User: A tryptophan sits among acidic residues on a helical face of my target, a bacterial DUF1415 domain-containing protein. How does this antibody Fv meet it?

Target: MVVGLNLCPFSHNVIAQDQVYYAICDATIDAQLKQFYVNELQRLLGANENDVATSLLMFTRGLEEFDDYLDLLDWFQQLLEKAELTEHVQLASFHPQYQFEGVAANDLSHFTNRSPYPTIHLLRQDQMTKALAHVLDPKKIYIDNIKTLNKLGRQQVEALCPWGK

Starting Fv: VH: EVQLVESGGGLVQPGGSLRLSCAASGFTFSRATIHWVRQAPGKGLEWVAYIYVRDGETSYADSVKGRFTISADTSKNTAYLQMNSLRAEDTAVYYCARSRGRYSYYSPLEYWGQGTLVTVSS VL: DIQMTQSPSSLSASVGDRVTITCRASQSISSRLAWYQQKPGKAPKLLIYSASSLSSGVPSRFSGSGSGTDFTLTISSLQPEDFATYYCQQYFDLPLTFGQGTKVEIK

Predicted complex (target, then binder):
Amino acid sequence: MVVGLNLCPFSHNVIAQDQVYYAICDATIDAQLKQFYVNELQRLLGANENDVATSLLMFTRGLEEFDDYLDLLDWFQQLLEKAELTEHVQLASFHPQYQFEGVAANDLSHFTNRSPYPTIHLLRQDQMTKALAHVLDPKKIYIDNIKTLNKLGRQQVEALCPWGK
Amino acid sequence: EVQLVESGGGLVQPGGSLRLSCAASGFTFSRATIHWVRQAPGKGLEWVAYIYVRDGETSYADSVKGRFTISADTSKNTAYLQMNSLRAEDTAVYYCARSRGRYSYYSPLEYWGQGTLVTVSS
Amino acid sequence: DIQMTQSPSSLSASVGDRVTITCRASQSISSRLAWYQQKPGKAPKLLIYSASSLSSGVPSRFSGSGSGTDFTLTISSLQPEDFATYYCQQYFDLPLTFGQGTKVEIK
Repeated sequence: MVVGLNLCPFSHNVIAQDQVYYAICDATIDAQLKQFYVNELQRLLGANENDVATSLLMFTRGLEEFDDYLDLLDWFQQLLEKAELTEHVQLASFHPQYQFEGVAANDLSHFTNRSPYPTIHLLRQDQMTKALAHVLDPKKIYIDNIKTLNKLGRQQVEALCPWGK
Repeated sequence: EVQLVESGGGLVQPGGSLRLSCAASGFTFSRATIHWVRQAPGKGLEWVAYIYVRDGETSYADSVKGRFTISADTSKNTAYLQMNSLRAEDTAVYYCARSRGRYSYYSPLEYWGQGTLVTVSS
Repeated sequence: DIQMTQSPSSLSASVGDRVTITCRASQSISSRLAWYQQKPGKAPKLLIYSASSLSSGVPSRFSGSGSGTDFTLTISSLQPEDFATYYCQQYFDLPLTFGQGTKVEIK
């Protein structure tokens, strides 16, 4: 979806080089969710970045409500802070019902972060810095993505993302 | 619509025991974190304990550890604070509060009860 | 334990004044900081969480700022109903700790 529309230059290159680790979690118990997250952080930080550049944590159960997902995301961010790993790892968020704060509910820009499952993307801080080092205006990526979505129109965007209605 | 109602406060002698109750309504009690916070007369706020109701995880301030026990009964939507070996310095208004987030760690206290007074005096 | 120090301990101000209260943590707490208002004989009320996010129903004259160790609560135009004691609270680590409070009196 994002790569097929060329919405994120970092993700296109990483996927093409088979450097994304996909992890699936069907736990609903807090201790199991924490253990899964800690294990996947350890996997990413222990791997060579050429083998695993980034990880996608996909949650198949229990986070269908966007507000519940946001509470989990804040908890995982807090765990990252307490582990003193925020200089190494950044979290990006994806959800079937994703909504940007302060944006009208029917705005097509929300689709940039909609996914078939609630997903937390583990990003290496140094790779994000390198990927953005020669970008003159980082906001332009966001603006271009919105333009792409608007050019397609709602019917085509919904056809590409049927889970996100 | 969210309500927390404390009860069980009163006058007790030093060394005595008292059990406070926090009756909850208007939210899913089994997924909440319930705290007790106390305020001595004319003084500031002091966190006492929490319970994460879902898995029974608890934590206590050092000043009450070993003397106070927090618990929850999901069939009654009620949290309890069992206070043993009470001291004069435990005299305070005791508030129960629910944290804003749904996970067991740290979250601001969004909803508060009106408090119940505990007086520990000879 | 993370110690929270508020300044000033009390202040007097007139209706319409801009009021600033500061809170300092003994170590970095990221943005895990809340502000509470407490009126005499009442329970505390959450005003601000995450250092700068307004709780539901809180008037826009209240604002929060800061991260790390230094935080500020601002009342842009003091109203008579803002007579209260204000507490900061960190929720970064256990035990949860409050500042000693700042009493705001209307002059």

Expert: Every structure and outcome here comes from a computer model, with nothing measured in a laboratory. Numbering runs sequentially along each chain.

The tryptophan, target W75, lies against heavy-chain Y103 and Y105. Heavy-chain Y52 and R54 engage target D30, while light-chain R32 pairs with target D74 and E81, and light-chain D93 with target K82.

User: What does heavy-chain Y52K/R102T do?

Expert: Computed binding goes up, and this mutant becomes the incumbent. In CDR-H2, K52 replaces tyrosine's hydrogen bond to target D30 with a salt bridge. In CDR-H3, T102 gives up arginine's salt bridge to target D68, but its backbone, like those of heavy-chain Y103 and S104, now hydrogen-bonds to target D71. Either the charge pairing or the reseated loop could explain the gain.

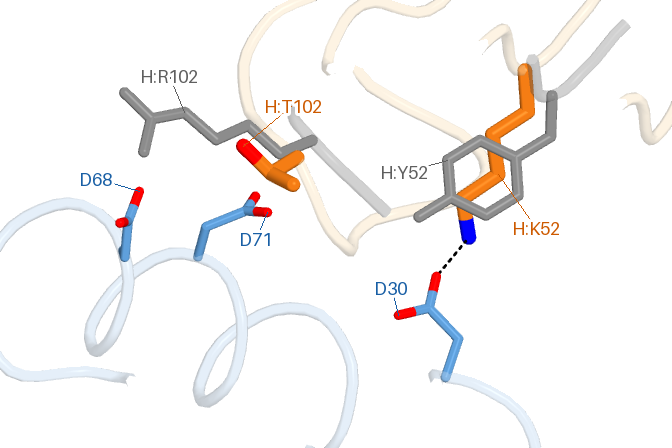
Heavy-chain Y52K/R102T by target D30, D68 and D71, with old side chains gray, new ones orange and target residues blue. Throughout, dashed lines are the polar contacts of just the one model drawn; the description keeps to bonds found in a majority of the models.

User: And heavy-chain R31N, in CDR-H1?

Expert: It is predicted to be neutral, so the incumbent stays. Asparagine loses the salt bridge to target D68 and finds no lasting partner, and heavy-chain S104 sheds some hydrogen bonds. That bridge appears dispensable.

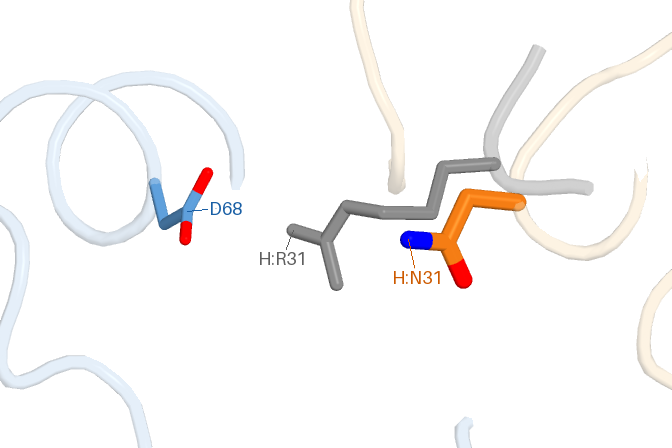
Heavy-chain R31N near target D68.

User: How about light-chain S30D/R32K, in CDR-L1?

Expert: This mutant is far less likely to bind, by the model, which cannot place it reliably. In the incumbent, S30 hydrogen-bonds to target E81, and R32 bridges target D74 and E81. Aspartate might repel E81, and lysine might span those acids poorly, but both explanations are tentative.

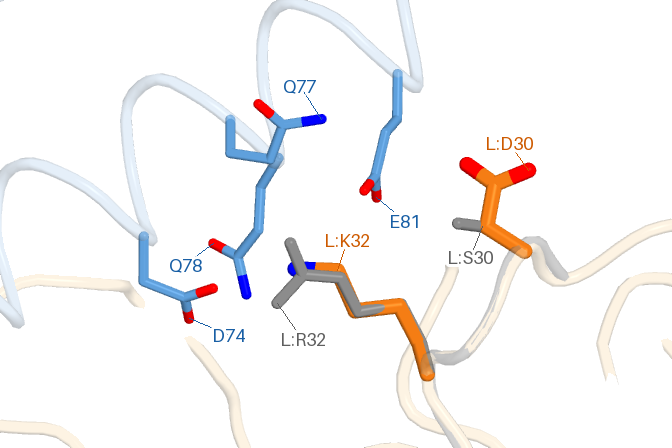
Light-chain S30D/R32K, overlaid on the incumbent's pose, with target D74, Q77, Q78 and E81.

User: What about heavy-chain S104Y with light-chain S30N?

Expert: The pair is predicted to be deleterious. N30 preserves serine's contacts with target E81. Y104 keeps a hydrogen bond to target D74 and leans on target Q78, but it and heavy-chain Y103 lose their hydrogen bonds to target D71. The ring may displace the loop, though neither mutation is isolated.

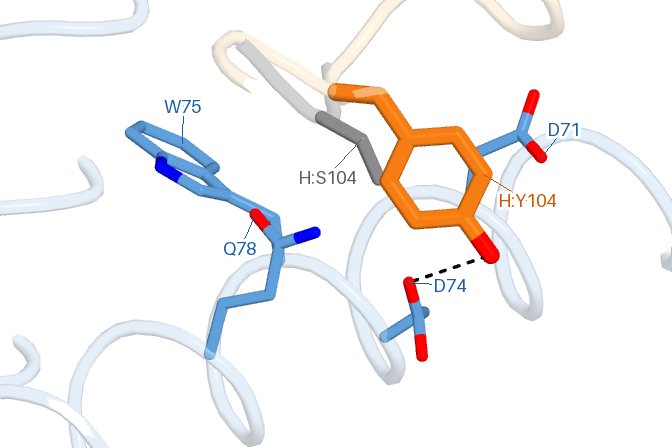
Heavy-chain S104Y among target D71, D74, W75 and Q78.

User: Light-chain R32Y?

Expert: Computed binding goes down. Tyrosine rests against target Q78 and E81 and hydrogen-bonds to the Q78 backbone, but arginine's salt bridges disappear, along with some CDR-H3 hydrogen bonds. An uncharged ring seems a poor substitute between target D74 and E81.

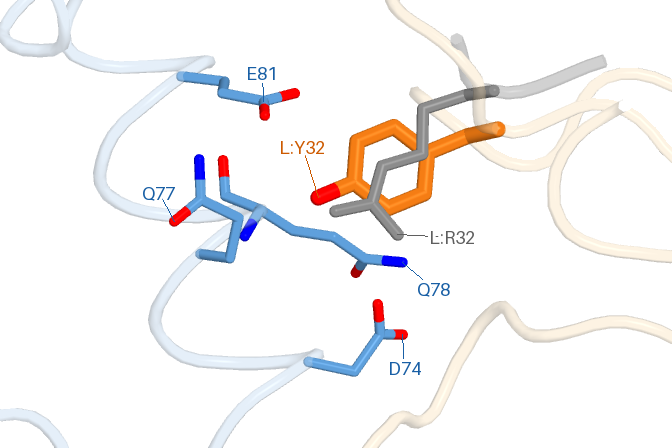
Light-chain R32Y with target D74, Q77, Q78 and E81.

User: What happens with heavy-chain Y105P, in CDR-H3?

Expert: It is predicted to be beneficial and becomes the incumbent. Y105 only grazes target W75, and proline makes no persistent contact. Around it, heavy-chain S104 settles against W75, T102 reaches target D71 through its side chain as backbone bonds there lapse, and R54 nestles against target D30. Proline restricts the backbone, so it may favor a better-fitting loop shape.

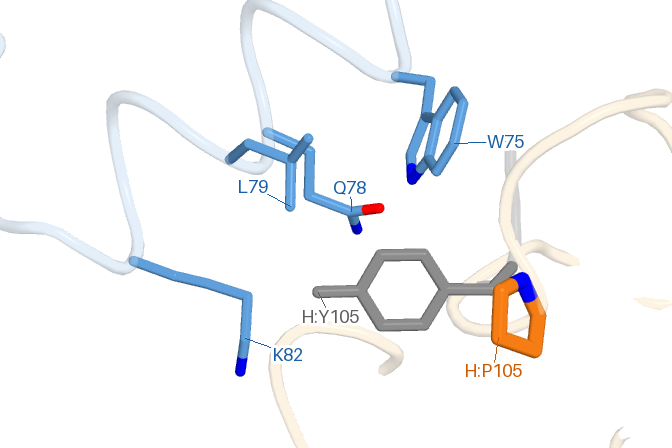
Heavy-chain Y105P near target W75, Q78, L79 and K82.

User: And heavy-chain R54M/Y103W?

Expert: By the model, this mutant is less likely to bind. Methionine only brushes target D30, forfeiting arginine's salt bridge and its hydrogen bond to the target T28 backbone. W103 still lies against target L72 and W75 and also reaches target L33 and L63. The lost charge may outweigh that broader contact, or the larger ring may itself fit poorly.

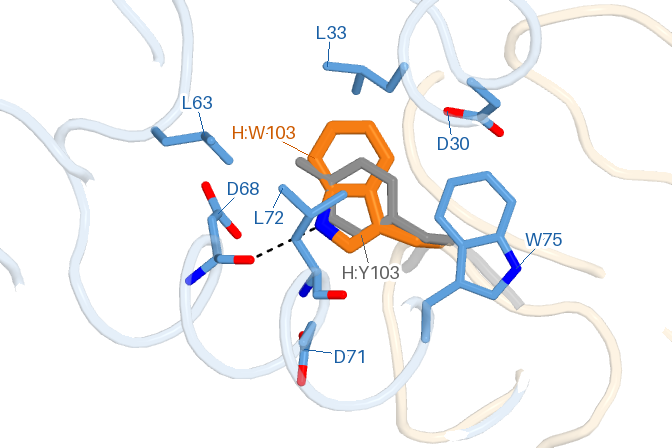
Heavy-chain Y103W among target D30, L33, L63, D68, D71, L72 and W75.

User: Light-chain S30A?

Expert: Computed binding holds level, and the incumbent stays. Serine only skims target E81 in this incumbent, as does alanine, so the hydroxyl seems to add little.

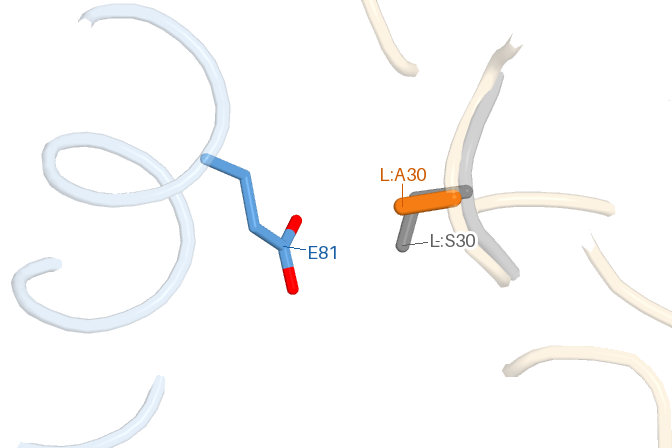
Light-chain S30A beside target E81.

User: How does heavy-chain R31Y/G101V fare?

Expert: It is predicted to be deleterious. Y31 drops the salt bridge to target D68, V101 presses on target D71 where glycine hardly reaches, and heavy-chain R54 loses its snug contact with target D30. Since R31N gives up the same bridge harmlessly, valine may be crowding CDR-H3, though tyrosine could also contribute.

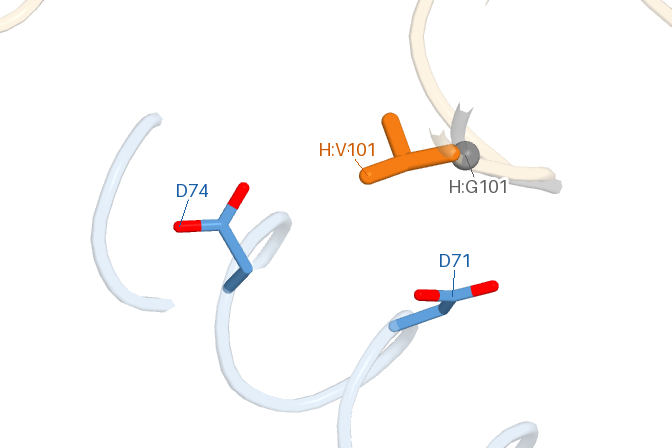
Heavy-chain G101V near target D71 and D74.

User: What about heavy-chain D55R/S104G?

Expert: Computed binding goes down sharply. R55 removes a negative charge near target D30 but only grazes target T28 and I29, and heavy-chain E57 now approaches D30 instead. G104 loses serine's contact with target W75 and hydrogen bond to target Q78, and its backbone bonds to D30. That suggests a shifted loop, with either mutation a possible cause.

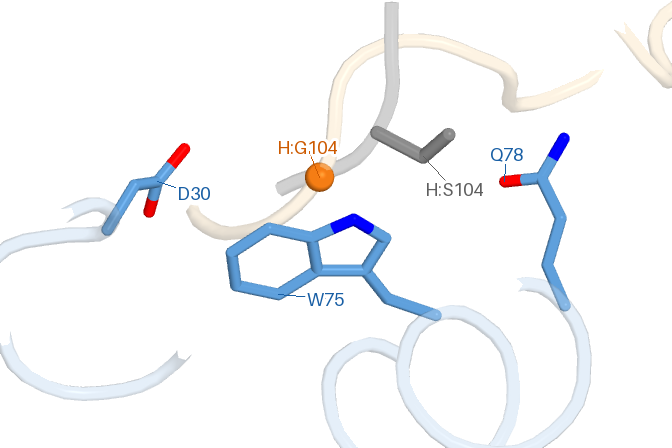
Heavy-chain S104G with target D30, W75 and Q78.

User: And heavy-chain R54K/Y106Q?

Expert: This mutant is more likely to bind, by the model, and takes over as incumbent. K54 keeps the salt bridge to target D30 while releasing the target T28 backbone. In CDR-H3, Q106 retains the backbone bond to target Q78 and hydrogen-bonds to target K82, where tyrosine simply rests. An amide suits a lysine partner, but the mutations' shares cannot be separated.

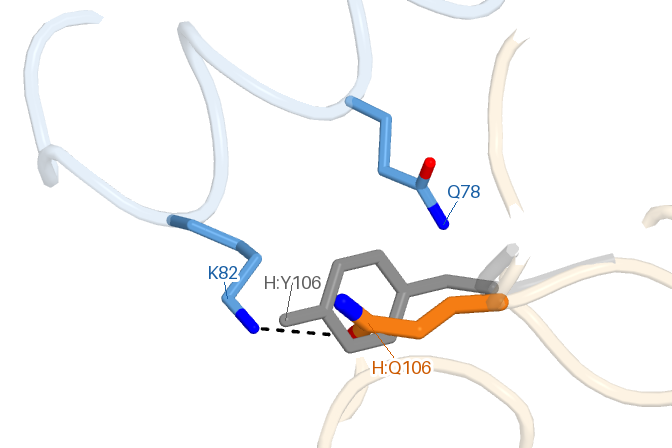
Heavy-chain Y106Q beside target Q78 and K82.

User: What does heavy-chain S104L with light-chain F92I do?

Expert: The combination is predicted to be strongly deleterious. Leucine touches target W75 and Q78 but lacks serine's hydroxyl for bonding to Q78. In CDR-L3, I92 loses phenylalanine's contact with target E81, and its backbone bond moves from target K82 to Q78. Heavy-chain Q106 loses its hydrogen bonds too, suggesting that the polar network here is disrupted.

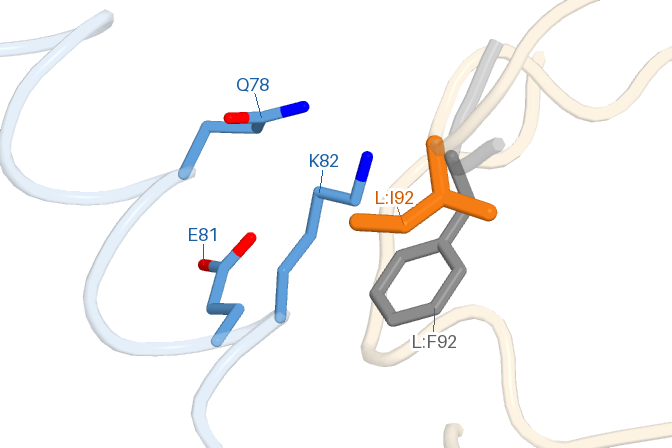
Light-chain F92I with target Q78, E81 and K82.

User: How about heavy-chain Q106Y with light-chain S30T?

Expert: The prediction is neutral, leaving the incumbent in place. T30 hydrogen-bonds to target E81, as serine does in this incumbent. Y106 keeps the backbone bond to target Q78 and lies against target K82 without hydrogen-bonding to it. Glutamine therefore looks optional, unless threonine masks a loss.

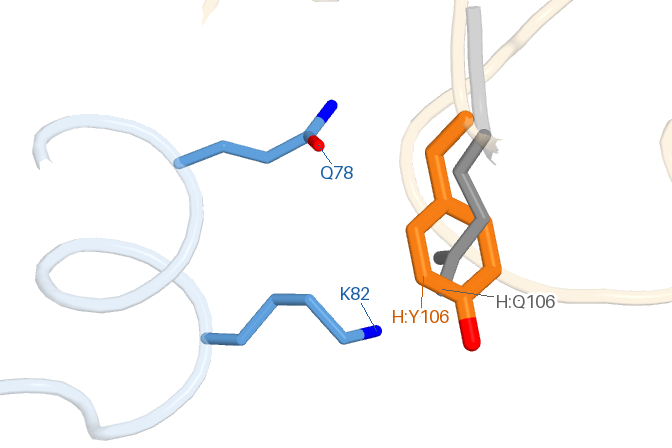
Heavy-chain Q106Y beside target Q78 and K82.

User: Heavy-chain S104V?

Expert: It makes the Fv less likely to bind, by the model. Valine touches target W75 and Q78 but cannot replace serine's hydrogen bond to Q78. Heavy-chain Q106 also loses its bond to target K82, and light-chain Y91 its backbone bond to Q78. This single mutation suggests that a small polar side chain fits best here.

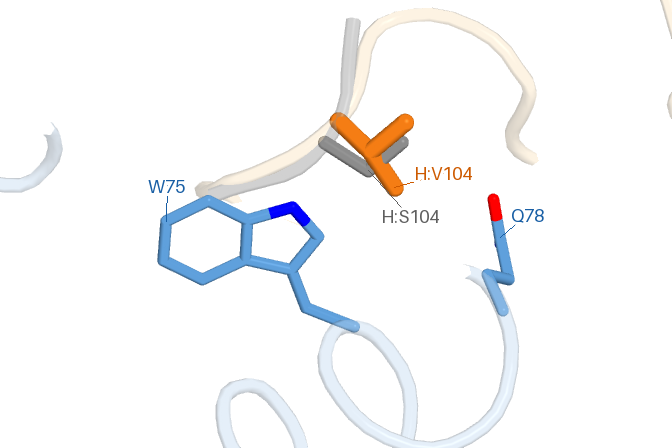
Heavy-chain S104V against target W75 and Q78.

User: And light-chain R32S/D93S?

Expert: Computed binding goes down. S32 makes no stable contact where arginine bridges target D74 and E81, and S93 merely brushes target K82, aspartate's salt-bridge partner. Light-chain Y91 also releases target Q78. Short, uncharged side chains probably cannot replace this charge pairing.

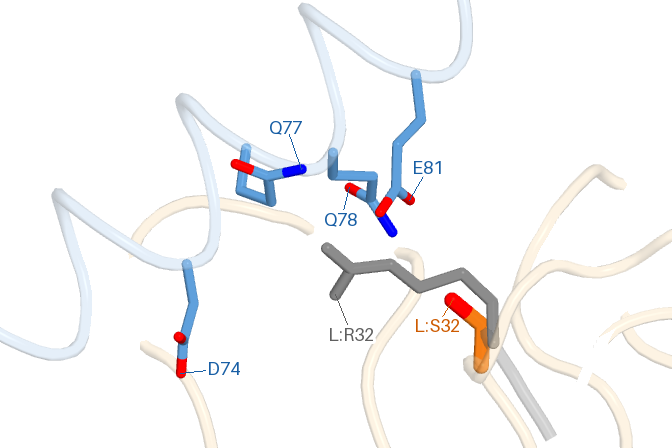
Light-chain R32S with target D74, Q77, Q78 and E81.

User: Which design is best overall?

Expert: The incumbent with heavy-chain Y52K/R54K/R102T/Y105P/Y106Q and the original light chain. It is far more likely to bind than the start, by the model, although its predicted interface is only moderately confident.

Final Fv: VH: EVQLVESGGGLVQPGGSLRLSCAASGFTFSRATIHWVRQAPGKGLEWVAYIKVKDGETSYADSVKGRFTISADTSKNTAYLQMNSLRAEDTAVYYCARSRGTYSPQSPLEYWGQGTLVTVSS VL: DIQMTQSPSSLSASVGDRVTITCRASQSISSRLAWYQQKPGKAPKLLIYSASSLSSGVPSRFSGSGSGTDFTLTISSLQPEDFATYYCQQYFDLPLTFGQGTKVEIK

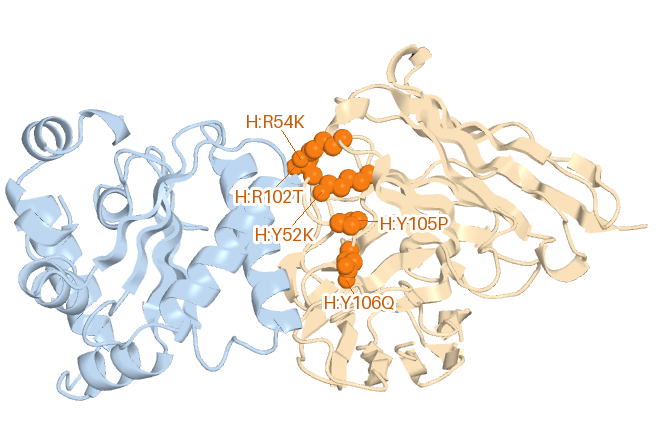
The whole final complex, with the target pale blue, the binder pale orange and side chains that differ from the start as orange spheres.

User: What does this target want from a binder?

Expert: The predictions favor matched charges around a compact CDR-H3. That means lysines at heavy-chain 52 and 54 for target D30, arginine at light-chain 32 for target D74 and E81, and aspartate at light-chain 93 for target K82. In the center, heavy-chain Y103 covers target L72 and W75, T102 hydrogen-bonds to target D71, small polar S104 meets target W75 and Q78, and P105 probably shapes the loop. Light-chain F92 lies across target E81 and K82. Several of these preferences rest on paired mutations and are less certain.

Heavy-chain 31 tolerates asparagine, heavy-chain 106 apparently takes glutamine or tyrosine, and light-chain 30 accepts small uncharged residues. The predictions argue against replacing light-chain R32 or heavy-chain S104 and, more tentatively, against removing the charge at heavy-chain 54, enlarging heavy-chain G101 or placing an acid beside target E81.